# Designing a nanobody against a Bacteroidota thioesterase

The target is a thioesterase from Bacteroidota.

Target sequence: MSSLKQLFPATFQFTCQLLVRITDINYGGHVGNDRLLVFAHEARIQFLQHYGFTEMELDQTSLMLTKATLEIRKELFFGDQLTIAVHALHFTSKGFDLLYKIEKTEKEQSILAAIVLTTMLCYDYKNKKVALLPERVLQRLSV

Starting nanobody, numbered sequentially along the chain shown: QVQLQESGGGLVQPGGSLRLSCAASGTTIEDTFMGWYRQAPGKERELVASINEDDGLYYAESVEGRFTISRDNVKNTLYLQMNSLKPEDTAMYYCRDFTNQSWGQGTQVTVSS

A model of the two together, with the target as the first chain:
């Protein structure tokens, strides 16, 4: 199985910052693996907002998570400063993937801590059916 | 790795026709979401036409009825047939693979008297 790192673009189209908080820490003293999806979700919301969208309002449709893949490389601890880079890829008529590069900064070095890939489906919640990817979304997010 | 090579551009008179080709390698364009962009001097790239993995079509309003996107799965090539060309169609035209995130190098189309 190839690593998700093979999907890295030359330049990610969006980045944001997150601080690991005490509520992210499990009994073992480090960030729980499930919290990586929470960090990805926060970054996804900021990414969409940067391009003028939300998960519920993606140009007359909505966005649903259908699959997530995590590659965990380093433990994260309370007080770690995270940089999360987000990139859209694998566009289809019904959705796209989002790739999240999660790095922590130690002594002015970026250390790769995790990679997340989420498969996002365009969905019409009112009519309970899969929707087509709006052309405006394709044009704004496919860089 | 995917590589896209455009050809077929050139100088043409208003009202003329051109067919652009985009030869793909490193991927099979069958069932791939593909498109054509153009960029006129001093302007941002704009999507002109696309064909999705289910052969669904999109055309920008400025070219609808004049341009036709298609693909030949045997030749692994994407086409843009451009009819009734106008001076405002003058631009560098780029092939785009939305599935594999690839761009071609571009081919120049110039429509001039």
């Amino acid at each position: 199985m190839s690593s998700l790192k093979q999907l890295f673009p030359a330049t990610f189209q969006f980045t944001c910052q997150l601080l690991v908080r005490i509520t992210d820490i499990n009994y073992g003293g480090h960030v729980g693996n499930d919290r990586l999806l929470v960090f990805a979700h926060e970054a996804r919301i900021q990414f969409l907002q940067h391009y003028g969208f939300t998960e519920m309002e993606l140009d007359q449709t909505s966005l649903m998570l259908t699959k997530a893949t995590l590659e965990i490389r380093k433990e994260l601890f309370f007080g770690d400063q995270l940089t999360i880079a987000v990139h859209a890829l694998h566009f289809t008529s019904k959705g796209f993937d989002l790739l999240y590069k999660i790095e922590k900064t130690e002594k002015e070095q970026s250390i790769l801590a995790a990679i997340v890939l989420t498969t996002m489906l365009c969905y019409d919640y009112k009519n309970k059916k899969v929707a087509l990817l709006p052309e405006r979304v394709l044009q704004r997010l496919s860089v | 790795q995917v590589q896209l090579q455009e050809s077929g551009g050139g100088l043409v008179q208003p009202g003329g026709s051109l067919r652009l080709s985009c030869a793909a390698s490193g991927t099979t364009i069958e069932d791939t979401f593909m498109g054509w962009y153009r960029q006129a001097p001093g302007k941002e790239r704009e999507l002109v036409a696309s064909i999705n993995e289910d052969d669904g079509l999109y055309y920008a309003e400025s070219v609808e009825g004049r341009f036709t996107i298609s693909r030949d799965n045997v030749k692994n090539t994407l086409y843009l047939q451009m009819n009734s060309l106008k001076p405002e169609d003058t631009a560098m035209y780029y092939c785009r693979d939305f599935t594999n995130q690839s761009w071609g190098q571009g081919t120049q189309v110039t429509v001039s008297s």

All structures and binding changes here come from a computer model's assessment of each variant's interface, not from measurement.

## The binder's CDR3 and CDR2

Q: Does F98A in the binder give the target a stronger predicted partner than the starting design?

A: No, a weaker one. In CDR3, F98 rests against target L138 and S142. Alanine gives up both contacts and instead meets target F91, with a hydrogen bond between their backbones. Binder framework residue L47 also loses touch with target Q139. The large ring probably covers nonpolar surface that a methyl group cannot, and F98 stays.

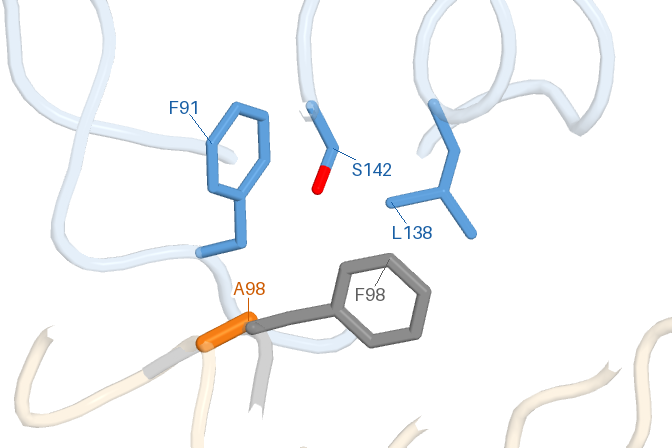
F98A beside target F91, L138 and S142, with the old side chain in gray, the new one in orange and target residues in blue. Here and below, any dashes link polar atoms that lie close in one sampled model; the text follows the consensus of the predictions, so the two can differ.

Q: Is E53L predicted to be harmful or helpful to the complex?

A: Very harmful. E53 in CDR2 lies against target T92 and S93 and hydrogen bonds to both the backbone and side chain of S93. With leucine, the model cannot place the binder reliably. A hydrocarbon side chain accepts no hydrogen bonds, which is a likely reason.

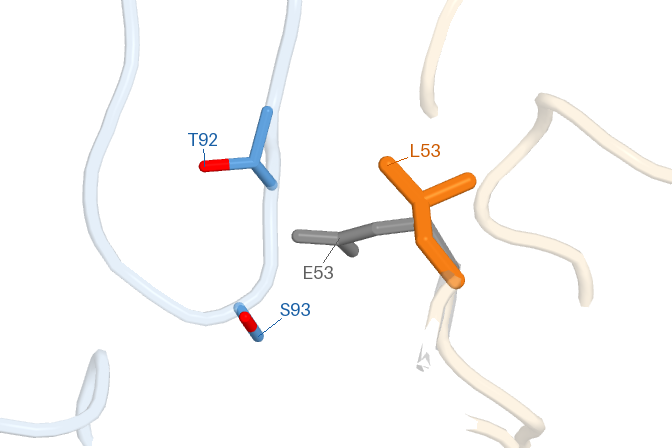
E53L laid onto the earlier design's pose, with target T92 and S93.

Q: Would you expect F98N to favour or disfavour binding?

A: It disfavours predicted binding. A small polar amide replaces the ring that touches target L138 and S142, and the resulting arrangement is too uncertain to read contacts from. Together with the alanine result, this suggests that the position needs nonpolar bulk. The starting design remains the running best.

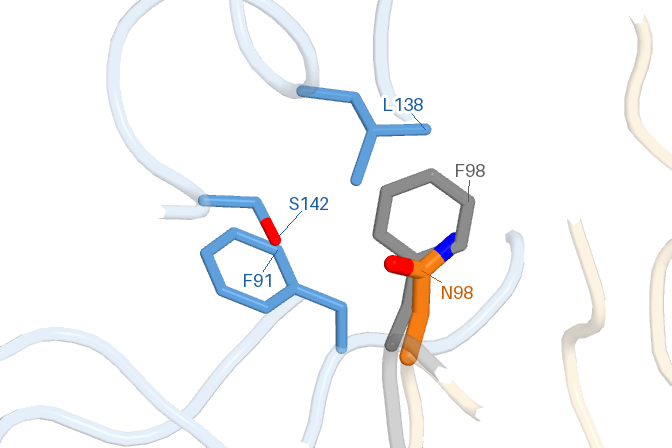
F98N with target F91, L138 and S142.

Q: Judge the D54E variant: does predicted binding drop?

A: No, it climbs, and D54E is carried forward. Both aspartate and glutamate at this CDR2 position form a salt bridge with target K94. Glutamate's extra methylene may let the side chain sit more comfortably, but the contact is the same and does not itself explain the gain.

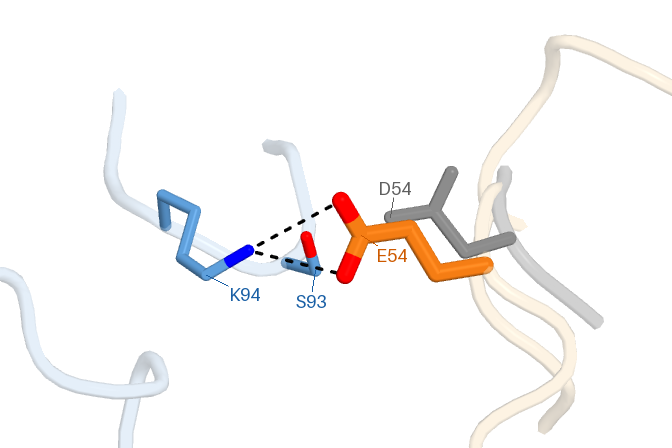
D54E with target S93 and K94.

## CDR2 and CDR1 against the target's loop and helix

Q: How does S50G alter the way the binder recognises the target in the model?

A: Recognition worsens. S50 in CDR2 only grazes E135 on the target's helix, and glycine makes no lasting contact. Elsewhere, binder Y37 gains hydrogen bonds to target S142, binder R96 loses its bond to that residue, and binder L47 reaches target L138. Glycine's flexibility may unsettle CDR2, though the contacts give no clear cause. Serine stays.

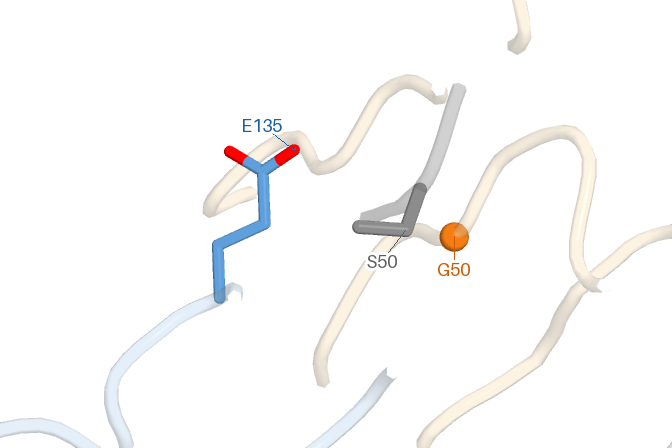
S50G with target E135.

Q: Can you tell whether N52Q makes a stronger predicted partner than the running best?

A: It makes a far weaker one and is set aside. N52 in CDR2 sits against target S93, whereas the glutamine variant has no dependable placement on the target. Both side chains end in an amide, so the trouble is probably the added length.

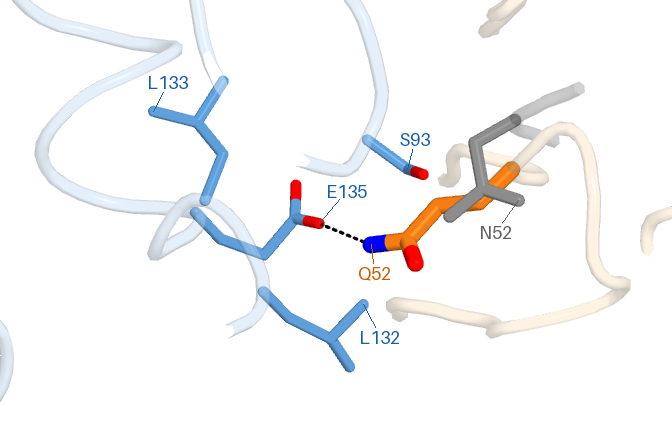
N52Q with target S93, L132, L133 and E135.

Q: Does S50R harm or help the modelled complex?

A: It harms it. Where serine hardly reaches target E135, arginine forms a salt bridge with it and also leans on target L138, while binder F98 gains contact with target F91. However, two hydrogen bonds disappear, from binder R96 to target S142 and from binder T99 to the backbone of target F91. Making room for arginine may cost more than the charge pair returns, so S50 is kept.

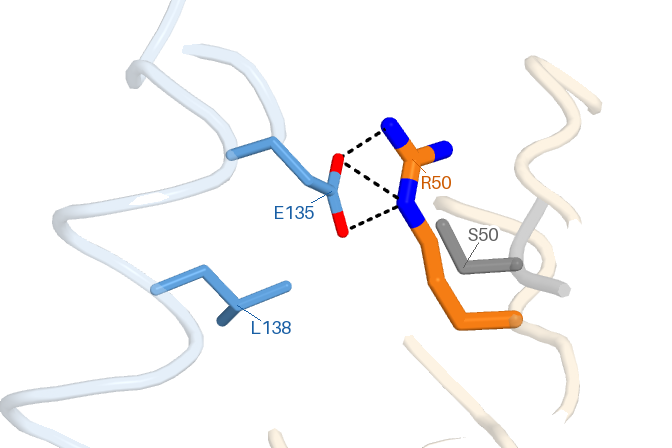
S50R with target E135 and L138.

Q: What is your view of F33E: does it favour or disfavour predicted binding?

A: It strongly disfavours it. F33 in CDR1 spans target F91 and T92 in the loop and L138 in the helix. With glutamate, no convincing complex emerges. The mutation removes a broad ring and brings a charge to a largely nonpolar patch, and either could be responsible. The running best is unchanged.

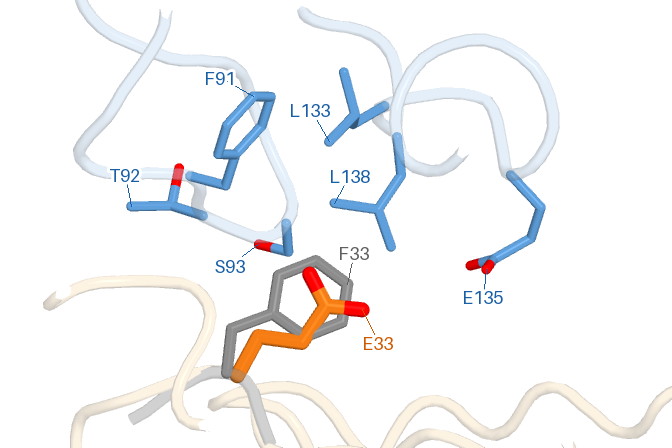
F33E laid onto the earlier design's pose, with target residues including F91, T92 and L138.

Q: Take the E53D variant: does computed binding fall?

A: No, it rises, and E53D joins D54E in the running best. Aspartate keeps glutamate's contacts with target T92 and S93, including the hydrogen bonds to the serine's backbone and side chain. Next door, binder E54 now settles against target S93 too. The shorter acid may draw CDR2 closer while preserving the bonding that leucine cannot offer.

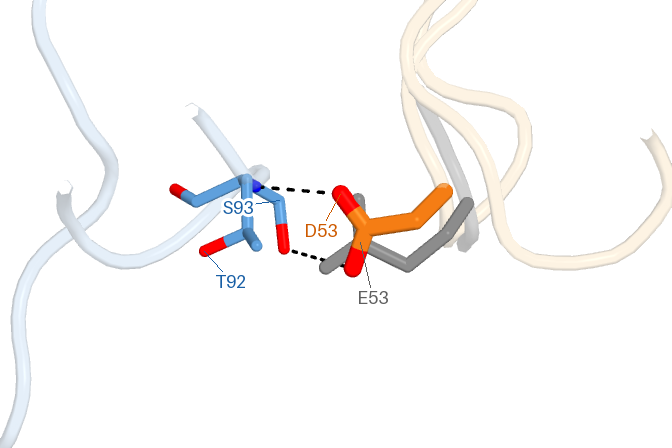
E53D with target T92 and S93.

Q: What does F33Y do to predicted recognition of the target?

A: Recognition improves, and F33Y is carried forward. Tyrosine retains the ring's contacts with target F91, T92 and L138 and adds one with S93, although binder R96 loses its hydrogen bond to target S142. A ring with a hydroxyl tip plausibly suits a nonpolar patch with a polar rim, but no new hydrogen bond appears.

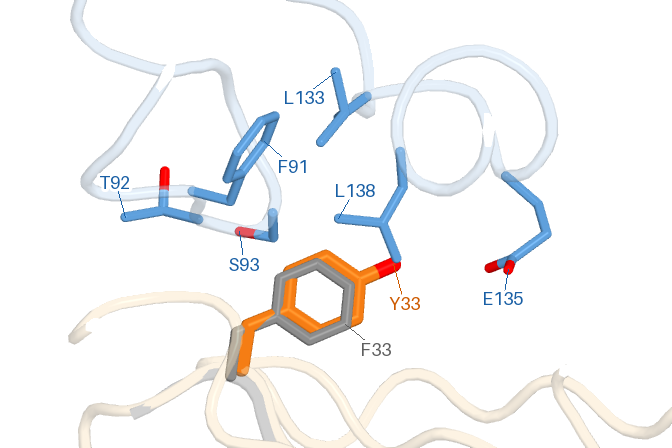
F33Y with target residues including F91, T92, S93 and L138.

Q: With D53 and Y33 now in the binder, does N52Q give the target a stronger predicted partner?

A: No, a weaker one. This time the complex is defined well enough to show glutamine against target S93, just where asparagine makes contact. That leaves the loss unexplained, but the shorter amide is preferred in both backgrounds, and N52 stays.

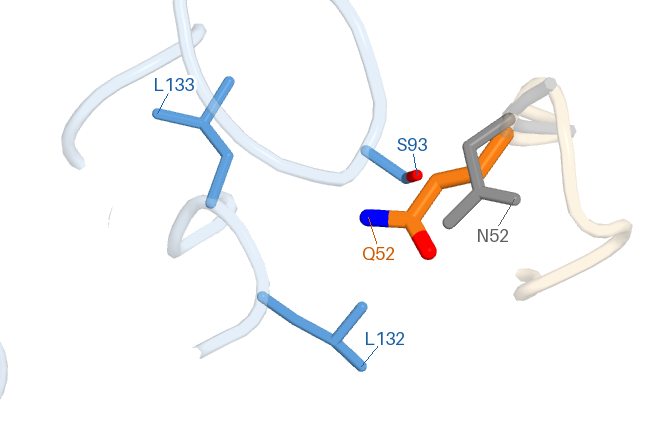
N52Q with target S93, L132 and L133.

## The CDRs along the target's strand and loop

Q: Is Q101K harmful or helpful to the predicted complex?

A: Harmful, so Q101 stays. This CDR3 glutamine hydrogen bonds to the backbone of target A88 and touches L89. Lysine keeps both contacts, adds bonds to target Q13, H87 and the V143 backbone, and lies against F91 and S142.

Elsewhere, binder L47 meets target E135, binder R96 trades the backbone of target V143 for that of S142, and binder F98 loses its backbone bond with target F91. That disturbance of CDR3 may outweigh the additions, so more contacts need not mean a better design.

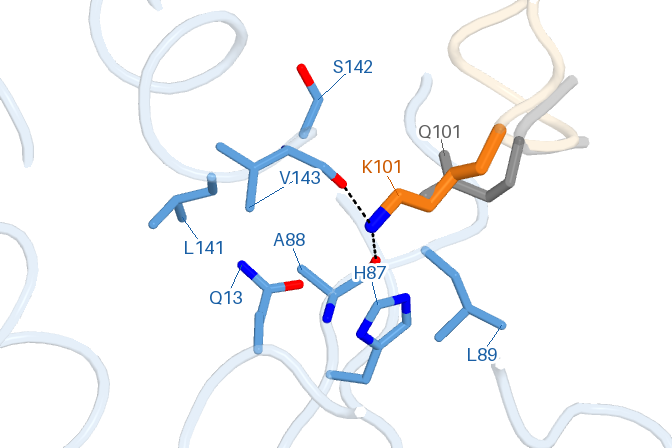
Q101K with target residues including Q13, H87, A88, L89, S142 and V143.

Q: Would you say Y33T favours or disfavours binding in the model?

A: It disfavours it heavily. Tyrosine covers target F91, T92, S93 and L138, while threonine leaves the binder's position uncertain. Threonine also carries a hydroxyl, so that group seems to be of little use without the ring. Y33 is kept.

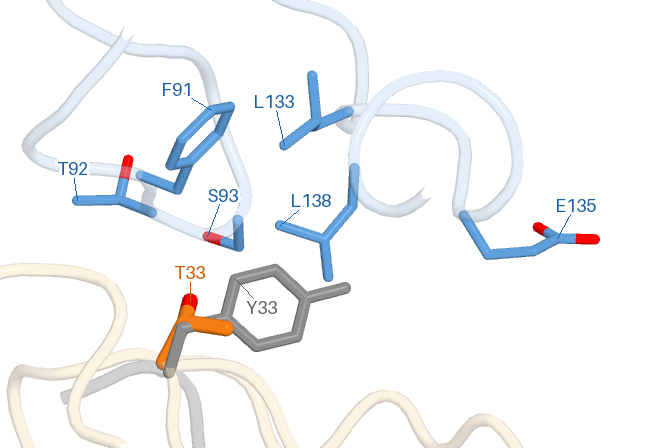
Y33T with target residues including F91, T92, S93 and L138.

Q: Consider the Q101N variant: does predicted binding drop?

A: No, it holds about steady, and the running best keeps Q101. The shorter asparagine gives up the bond to the target's A88 backbone and the contact with L89, and only brushes H87 and V143. Glutamine's contacts here therefore appear to contribute little.

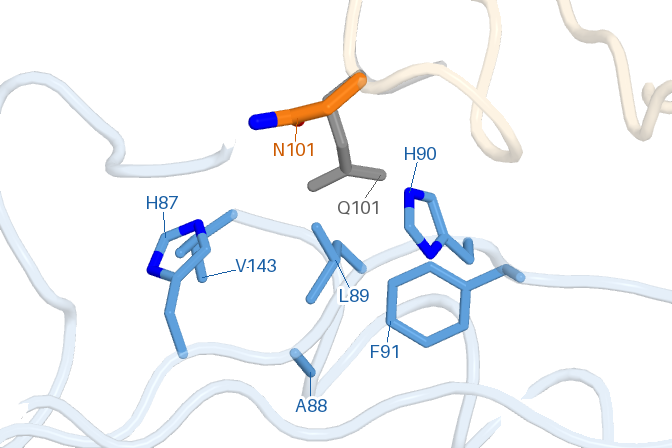
Q101N with target residues including H87, A88, L89 and V143.

Q: Could you check whether T99Y makes a stronger predicted partner than the running best?

A: Yes, a stronger partner, and T99Y is carried forward. T99 in CDR3 pairs its backbone with that of target H90 and also bonds to the backbone of target F91. Tyrosine keeps the H90 pairing, drops the F91 bond and lays its side chain against target H90 and T92. Binder R96 and Q101 both gain hydrogen bonds to target S142. The ring probably adds useful surface and helps seat the rest of CDR3.

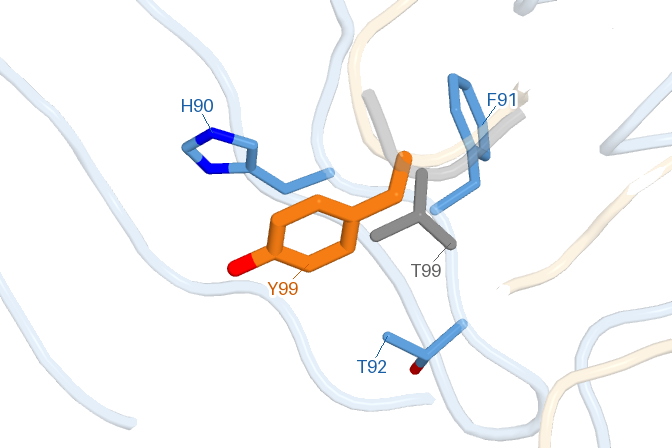
T99Y with target H90, F91 and T92.

Q: Is Y99S expected to harm or help the complex?

A: To harm it, so Y99 remains. Serine bonds to the backbone of target F91 but loses both the backbone pairing with H90 and the ring's contacts with H90 and T92. Binder Q101 shifts too, leaving target A88, F91 and S142 for the backbone of H90. Serine and threonine both trail tyrosine, which points to the value of a large side chain here.

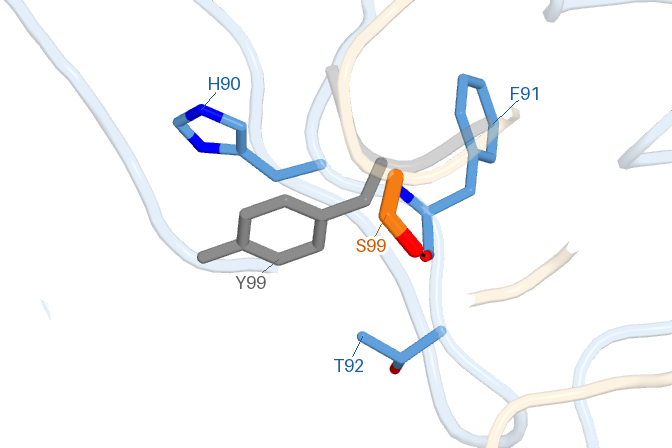
Y99S with target H90, F91 and T92.

Q: Does E54T favour or disfavour computed binding?

A: It does neither to any clear degree, and E54 stays. Glutamate touches and hydrogen bonds to target S93 and forms the salt bridge with K94, whereas threonine merely skims S93. The salt bridge thus looks dispensable in this background, and charge alone is a poor explanation for the preferences at this position.

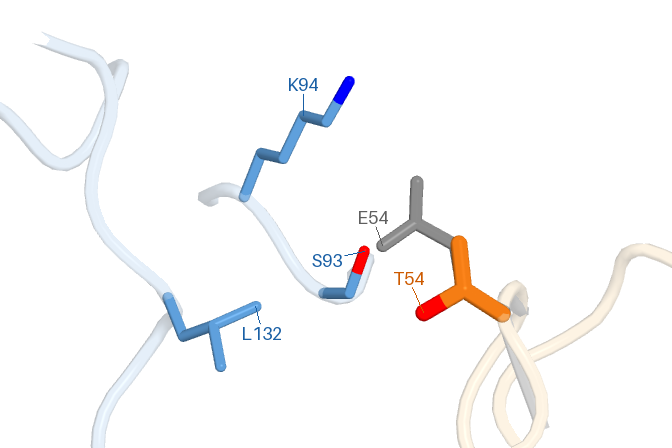
E54T with target S93, K94 and L132.

Q: How does Y33L change the binder's predicted recognition of the target?

A: Recognition worsens sharply. At this step, tyrosine lies against target F91, T92 and L138, and the leucine variant yields no trustworthy arrangement. Leucine is nonpolar, so that property alone seems insufficient. Read alongside glutamate and threonine, it suggests that the patch needs the breadth and flatness of an aromatic ring.

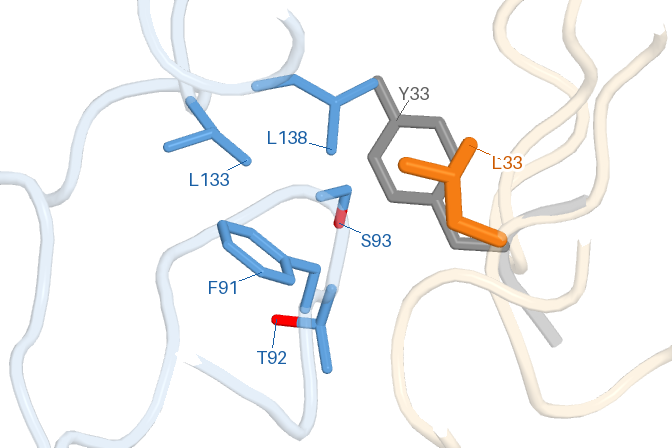
Y33L laid onto the earlier design's pose, with target residues including F91, T92 and L138.

## The whole interface

The best design overall carries F33Y, E53D, D54E and T99Y. It is predicted to bind far better than the starting nanobody, and its interface is modelled with confidence.

Final sequence: QVQLQESGGGLVQPGGSLRLSCAASGTTIEDTYMGWYRQAPGKERELVASINDEDGLYYAESVEGRFTISRDNVKNTLYLQMNSLKPEDTAMYYCRDFYNQSWGQGTQVTVSS

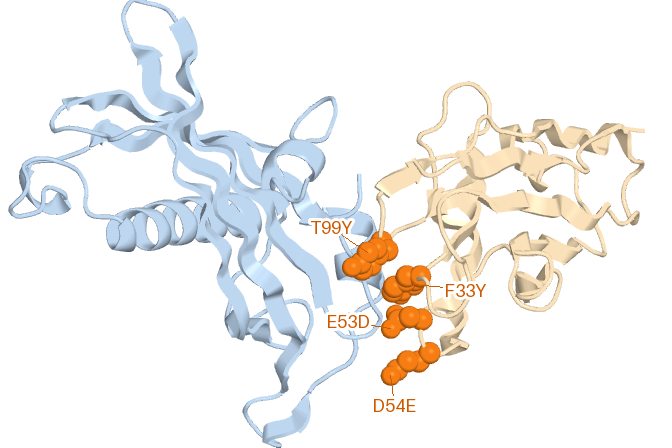
The final complex, with the target in pale blue, the binder in pale orange and the side chains that differ from the start as orange spheres.

The predictions favour a binder that sets aromatic rings against the target's H90 to T92 loop and nearby L138. Binder position 33 does best with tyrosine, followed by phenylalanine, while glutamate, threonine and leucine are very costly. Position 98 prefers phenylalanine to alanine or asparagine. Position 99 prefers tyrosine to threonine or serine, combining ring contacts with backbone pairing to target H90.

Around target S93, the predictions favour short polar side chains: asparagine rather than glutamine at binder position 52, and aspartate at 53, where glutamate is tolerated and leucine should be avoided. Binder position 50 does better with serine than with glycine or arginine.

Binder positions 54 and 101 allow more freedom. Glutamate beats aspartate at 54, yet threonine does about as well as glutamate, and 101 accepts either amide but fares worse with lysine. Long, positively charged side chains at 50 and 101 add contacts while weakening predicted binding, so the model favours preserving the fit of the aromatic rings and the hydrogen bonds to target S93 over reaching for every available partner.